Q: The target is a response regulatory domain-containing protein from Donghicola, possibly just one domain of it.

Target sequence: MTDQKTLRVLIVEDEPIVAMDLAEMVEGWGHNVVGPASKRANGVALAESEDIDFAILDVNLGRGETSEAIAAALRARGIRFMFLSAHKAAAIDFCMGEDVMQKPVIVSQLETRLQDFADTTFSQQAI

Starting design, a 90-residue minibinder: HNLTPEERERETLKEAGEVLADLKLYTRRQVKRLAAEGKTEKEIREAHKAAARNMRADLKSYGVFSPKLIDEMLKEVKEEFEKAMKEVGF

The two are predicted to dock like this:
């Protein structure tokens, strides 16, 4: 039994193989995956209803959909998240200071980002 | 502009086939990963049941897949799951 902090991580990504790779990474690090969701409508439904500690949002969801509404739903609940983007953060009109990771995703960088979130959230509250 | 009904159906079936191939790949990868981690057959079956529930919800959200098509896709996913279970010794 590990003493690692277990996060519930929403994944929103329209390419199924990418979403599955992300889910496997997150689960492999000992966290629980919410979703993954490939479409805006399911992403919003999950962001509004599920118990979520952190979210990973692809910026573009295809067919003219973006993750803007999903980000808004998460902000409304005070849930922290990061964007995955082919572009730098400045190119994301609806980014409001959230973290952005540029694609392609580097596994160790994502692992570190989730670990830093878990450490910050639980260590600060313990002190 | 709108596609003809025949063109629309062809595009839907093409998309369904591409998504199905990915779901089958995910299913095989999940079984093999969990088996390699030492999970029991019961634990792996429960994980697949949860994944299949999520797959159904997400497939519905495409908006263009009929319930019958979704059922057929998930039947193929279940068949791939059982094949992968045999390959890992269950």

How does it sit on the target?

A: All structures and binding changes here are computed, not measured. The binder uses two helices. On the first, D22, L23, L25 and Y26 pack against a nonpolar target patch of P16, I17 and M20. Binder E15 forms a salt bridge with target R63, R29 with D21 and E24, and R33 with E27. On the second helix, N54, D58, S61 and Y62 follow the target's loop from G35 to K39, with D58 and S61 also reaching N42.

Q: Suppose the first candidate carries R33K. Is it predicted to become a poorer binder?

A: Yes, a much poorer one. Binder R33 pairs with target E27, and with lysine the model cannot place the binder reliably. The charge is kept, so arginine's longer reach and broader hydrogen-bonding tip may matter in this arrangement.

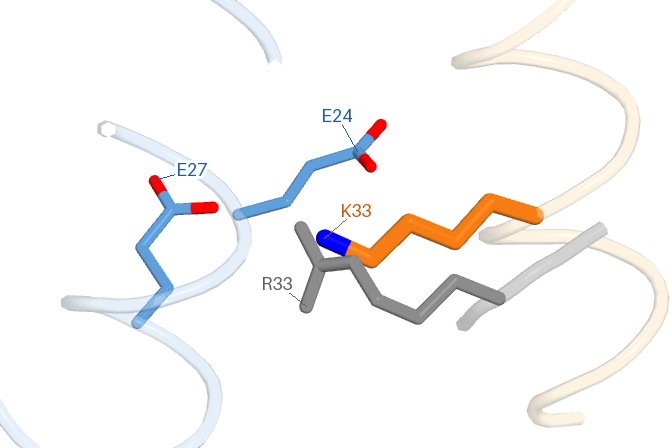
R33K near target E24 and E27, with the old side chain gray, the new one orange and target residues blue. Only one of the repeated predictions is pictured each time, with dashes for its possible hydrogen bonds; only those that persist from model to model count as bonds in the text.

Q: Is E15T/S61D expected to bind less or more avidly than the best design so far?

A: Far less avidly, and its position on the target is uncertain. Threonine cannot keep binder E15's salt bridge to target R63, while aspartate puts a charge where the small S61 rests against target K39 and N42. Either substitution could be responsible.

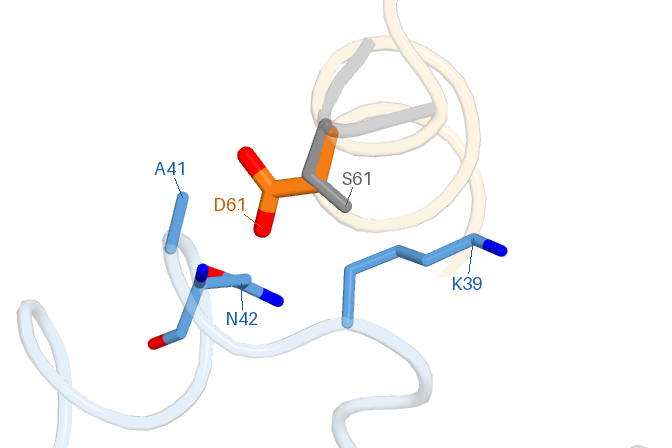
S61D, laid onto the earlier design's pose, near target K39, A41 and N42.

Q: Label L25N/R29P as a predicted gain, loss or neutral change in binding.

A: A large loss, with no dependable docking. Asparagine is a polar replacement for the leucine touching target I17. Proline removes the charge that pairs with target D21 and E24, and may also distort the binder's first helix. Their effects cannot be separated.

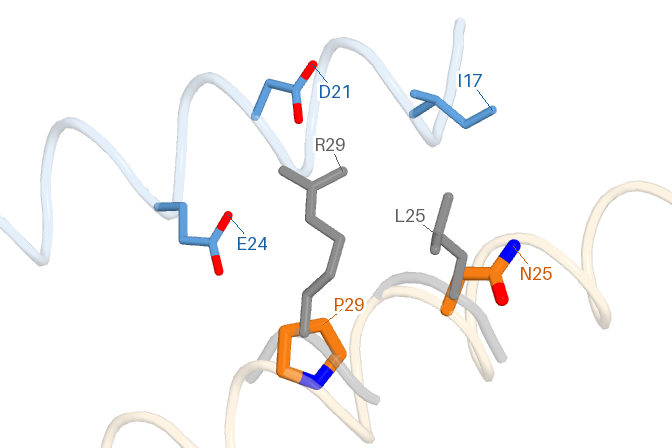
L25N and R29P near target I17, D21 and E24.

Q: Does Y26E weaken or strengthen the modelled association?

A: It weakens it greatly, leaving no clear bound arrangement. Binder Y26 lays its ring against target M20. Glutamate would cover that methionine poorly and bring negative charge toward an already acidic target helix, which may explain the drop.

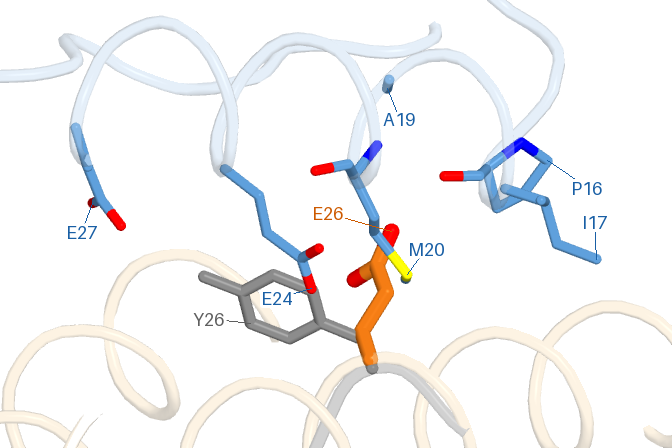
Y26E, laid onto the earlier design's pose, near target M20, E24 and E27.

Q: Is predicted binding enhanced by Y62H?

A: No, it is greatly diminished. Binder Y62 packs against target K39, whose long hydrocarbon stem suits an aromatic partner. Histidine's smaller, more polar ring may be a poor substitute, though the complex is too uncertain to show how.

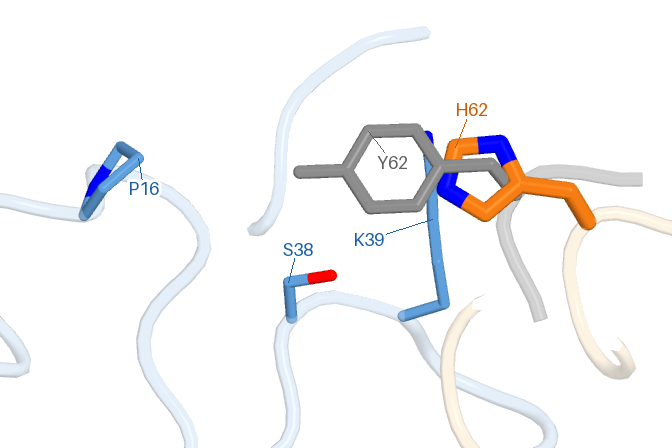
Y62H near target P16, S38 and K39.

Q: Suppose Y62D is present instead. Would the model make this a poorer binder?

A: Yes, a poorer one, again without a trustworthy placement. Aspartate could in principle attract target K39, but that apparently does not make up for the ring's packing.

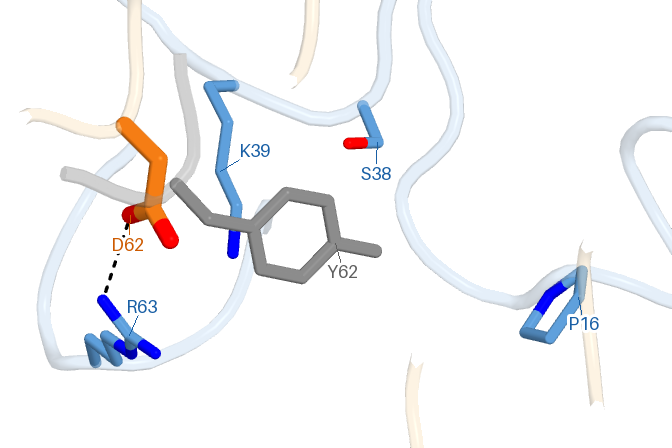
Y62D near target S38, K39 and R63.

Q: Is N54W predicted to bind less or more avidly than the best design so far?

A: Less avidly. Binder N54 lies against target G35 and hydrogen-bonds to the backbone of G35 and P36. Tryptophan may be too bulky there, but no reliable complex emerges to confirm it. The starting design still stands.

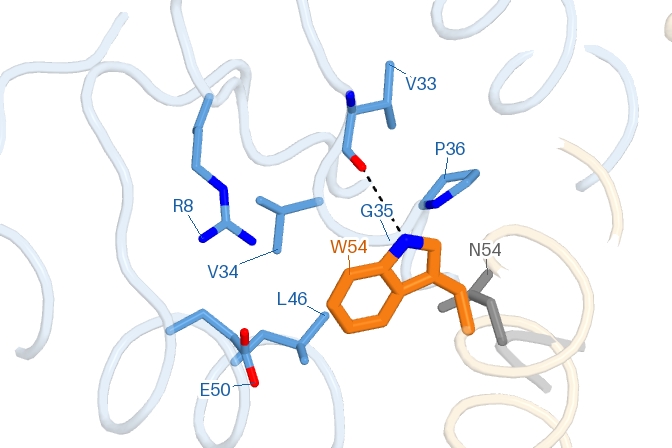
N54W near target V33, G35 and P36.

Q: How would you label N54L for predicted binding: gain, loss or neutral?

A: A large gain, and it becomes the best design so far. Leucine gives up asparagine's backbone hydrogen bonds and packs against target M20, E27, V33 and P36. A medium-sized nonpolar side chain seems to suit that mostly greasy surface.

The wider interface shifts too. Binder V19 meets target P16, Y26 meets D21, and E15 switches from R63 to K39. The salt bridges from binder R29 to target E24 and from R33 to E27 disappear, so this arrangement evidently does without them.

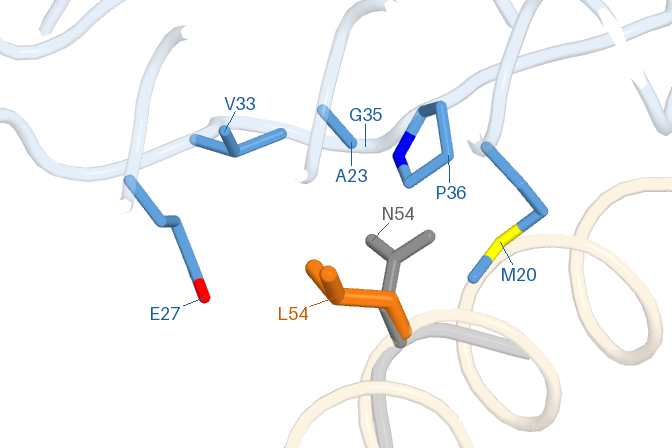
N54L, with the old binder laid onto the new pose, near target M20, E27, V33 and P36.

Q: With L54 in place, does D58I weaken or strengthen the predicted association?

A: It strengthens it and is carried forward. Binder D58 touches target P36 and hydrogen-bonds to S38. Isoleucine drops those bonds and packs on both M20 and P36, suggesting that covering nonpolar surface is worth more here. Elsewhere, binder E15 regains target R63, A57 touches G35 and S61 touches S38, while Y26 and R29 lose D21.

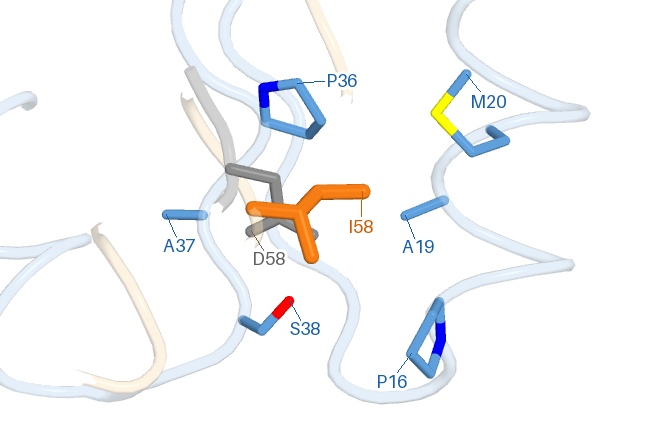
D58I near target M20, P36 and S38.

Q: Does E15K enhance computed binding?

A: No, it diminishes it. Binder E15 now bridges to target K39 and R63, whereas lysine finds no lasting partner. Reversing the charge beside these basic residues probably turns attraction into repulsion. Some contacts along the binder's second helix also rearrange.

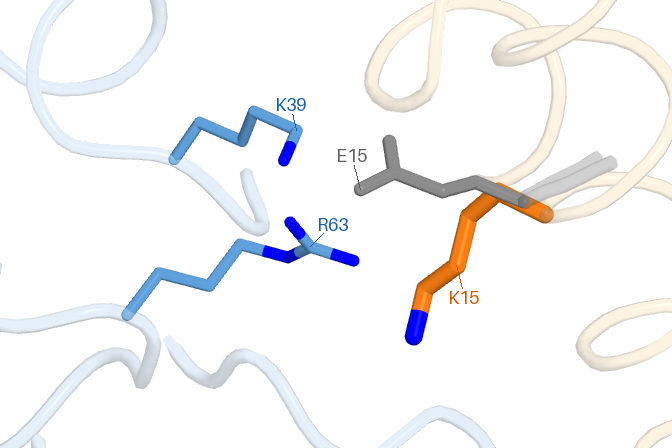
E15K near target K39 and R63.

Q: Suppose the next candidate has L54N/A57V. Is a poorer binder expected?

A: No, a better one, and both substitutions are kept. The restored asparagine loses leucine's contacts with target A23 and V33, but stays against M20 and P36 and hydrogen-bonds to E27, unlike in the starting design. Valine extends binder position 57 from target G35 onto P36. Binder Y26 regains target D21, while S61 loses some loop contacts.

Neither substitution can take the credit alone. Still, with I58 and V57 nearby, position 54 evidently need not be nonpolar.

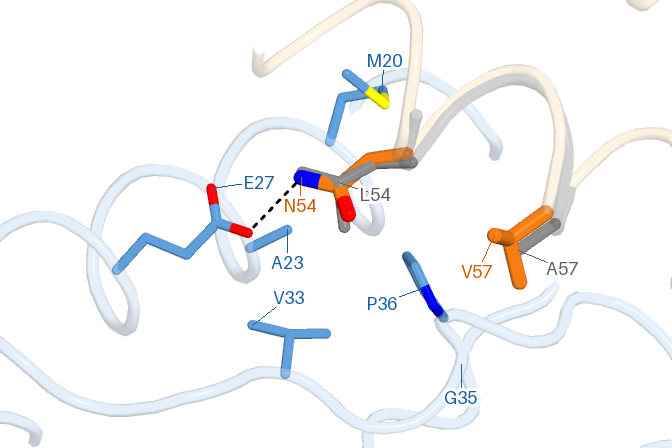
L54N and A57V near target M20, E27, G35 and P36.

Q: Should R29E/N54D bind less or more avidly than the best design so far, by prediction?

A: Far less avidly. Binder D54 still packs on target M20 and P36, but sets a negative charge beside E27, where asparagine offered a hydrogen bond. Binder R29 by now only grazes target I17, and glutamate there holds no stable contact. Both substitutions make the binder more negative opposite an acidic helix, so repulsion is a plausible cause.

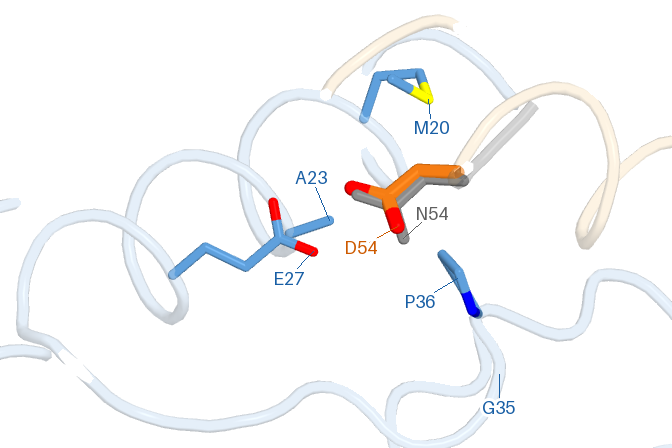
N54D near target M20, E27 and P36.

Q: Is Q30I/Y62N a gain, a loss or neutral in the model?

A: A large loss. On the binder's first helix, Q30 hydrogen-bonds to target E24, which isoleucine cannot do and only brushes. On the second, asparagine hardly reaches target S38 and K39, where tyrosine packs. Binder S61 adds a hydrogen bond to S38, but both substituted sites lose their grip, and either could account for the result.

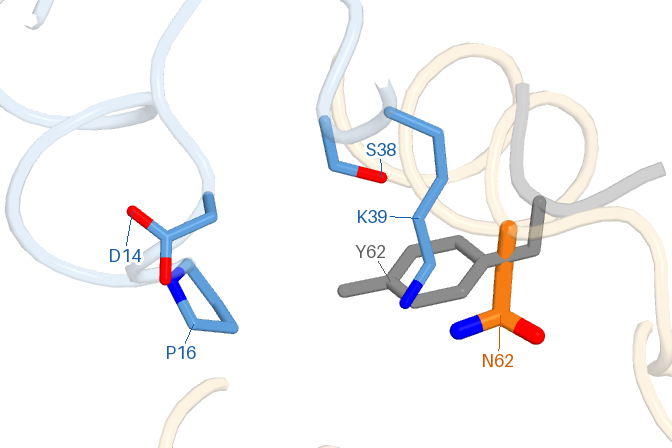
Y62N near target P16, S38 and K39.

Q: Does Q30H/N54Q weaken or strengthen the computed association?

A: It weakens it. Binder H30 keeps the hydrogen bond to target E24, and Q54 keeps the one to E27. However, Q54 and V57 no longer pack on target P36, and Y26 loses D21. The longer glutamine may disturb the fit against the loop, though histidine could also contribute.

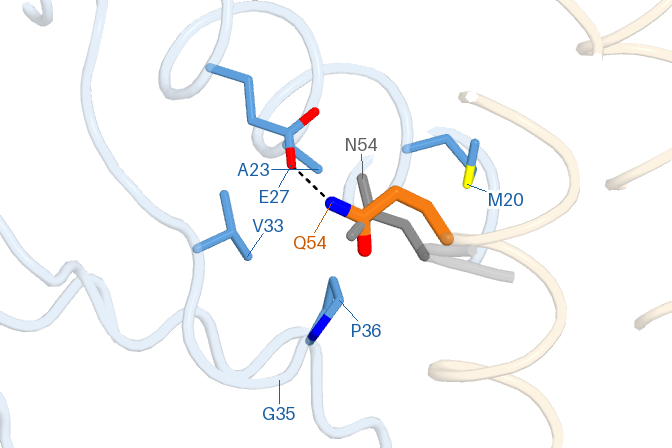
N54Q near target M20, E27 and P36.

Q: Is binding enhanced by S61E, according to the predictions?

A: No, diminished. Binder S61 touches target A37 and N42 and hydrogen-bonds to the S38 backbone. Glutamate keeps these contacts and adds hydrogen bonds to S38, N42 and the K39 backbone, so the local picture does not explain the outcome. The cost may lie elsewhere: binder E15 loses target K39, D22 loses P16, and Y62 loses S38.

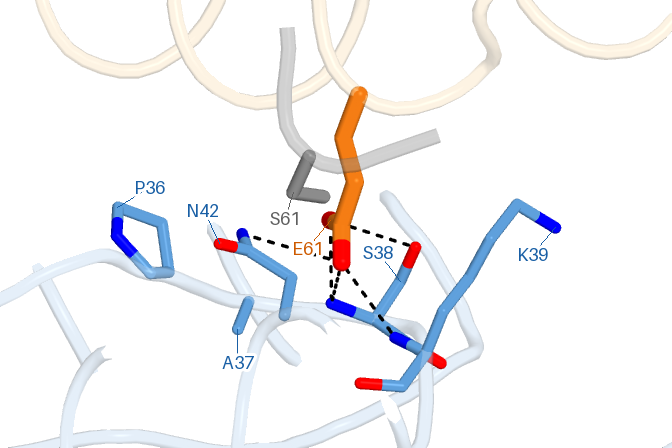
S61E near target A37, S38, K39 and N42.

Q: Suppose Y62E is introduced. Would predicted binding be poorer?

A: Yes, poorer. Glutamate replaces tyrosine's packing with a hydrogen bond to target S38 and a salt bridge to K39, but binder E15 loses its own bridge to that lysine. The new charge may merely take over an existing partner while sacrificing the ring, which fits the other replacements of Y62.

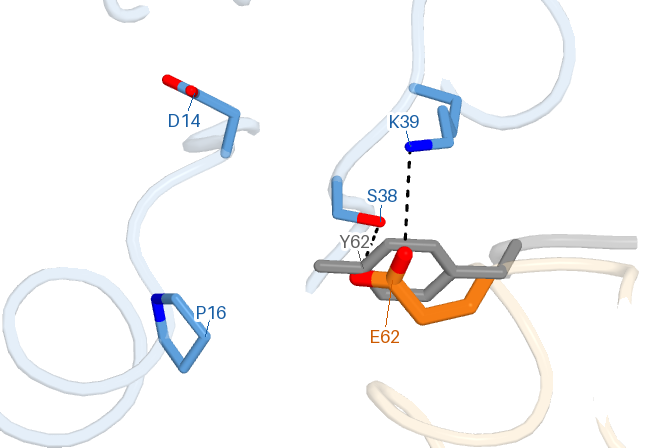
Y62E near target P16, S38 and K39.

Q: Is Q30R/I58F expected to bind less or more avidly than the best design so far?

A: More avidly, and it is kept. Binder R30 turns glutamine's hydrogen bond with target E24 into a salt bridge and packs against it too. F58 retains isoleucine's contacts with target M20 and P36 and spreads onto P16, A19, A37 and S38. Binder L23 gains target P16, while N54 loses M20 and V57 loses P36. Better charge pairing and a fuller pocket could both help, but their shares are unknown.

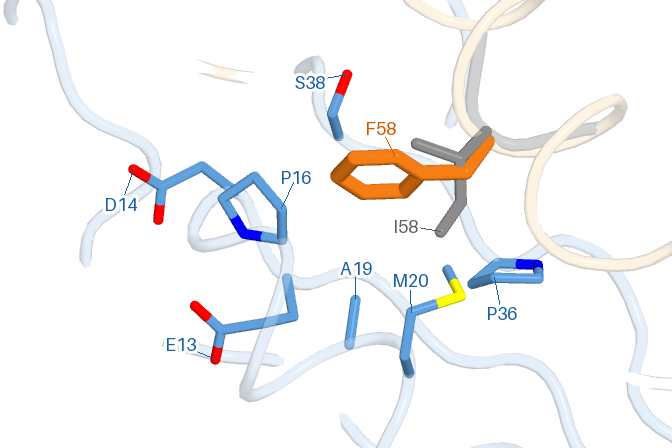
I58F near target P16, A19, M20, P36 and S38.

Q: Which design is best overall?

A: This last one, which differs from the start by Q30R/A57V/D58F. It is predicted to bind far better, with a confidently modelled interface.

Final sequence: HNLTPEERERETLKEAGEVLADLKLYTRRRVKRLAAEGKTEKEIREAHKAAARNMRVFLKSYGVFSPKLIDEMLKEVKEEFEKAMKEVGF

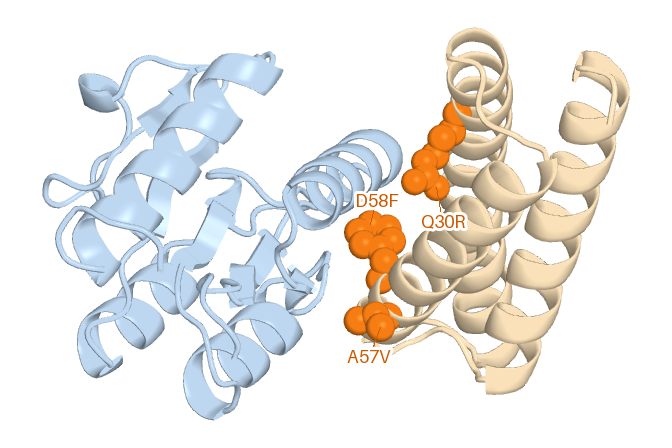
The whole final complex, with the target pale blue, the binder pale orange and side chains that differ from the start as orange spheres.

Q: What does this target want from a binder?

A: The predictions favor a nonpolar center. A large hydrophobic side chain at binder position 58, phenylalanine in the best design, fills the space between target P16, M20 and P36. Binder V19, D22, L23, L25, Y26 and M55 cover the patch of target P16, I17 and M20, and V57 rests on G35. Position 54 suits leucine or, alongside the larger residues at 57 and 58, asparagine bonded to target E27. Against the target's loop, the model prefers a small serine at 61 and tyrosine at 62.

Around that center, it favors matching charges: binder E15 facing target K39 and R63, and R30 and R33 facing E24. It disfavors lysine at 15, tryptophan at 54, loss of either interface tyrosine, and added acids opposite the target's acidic helix. Extra polar contacts at 61 or 62 bring no predicted benefit when they come at the expense of existing ones.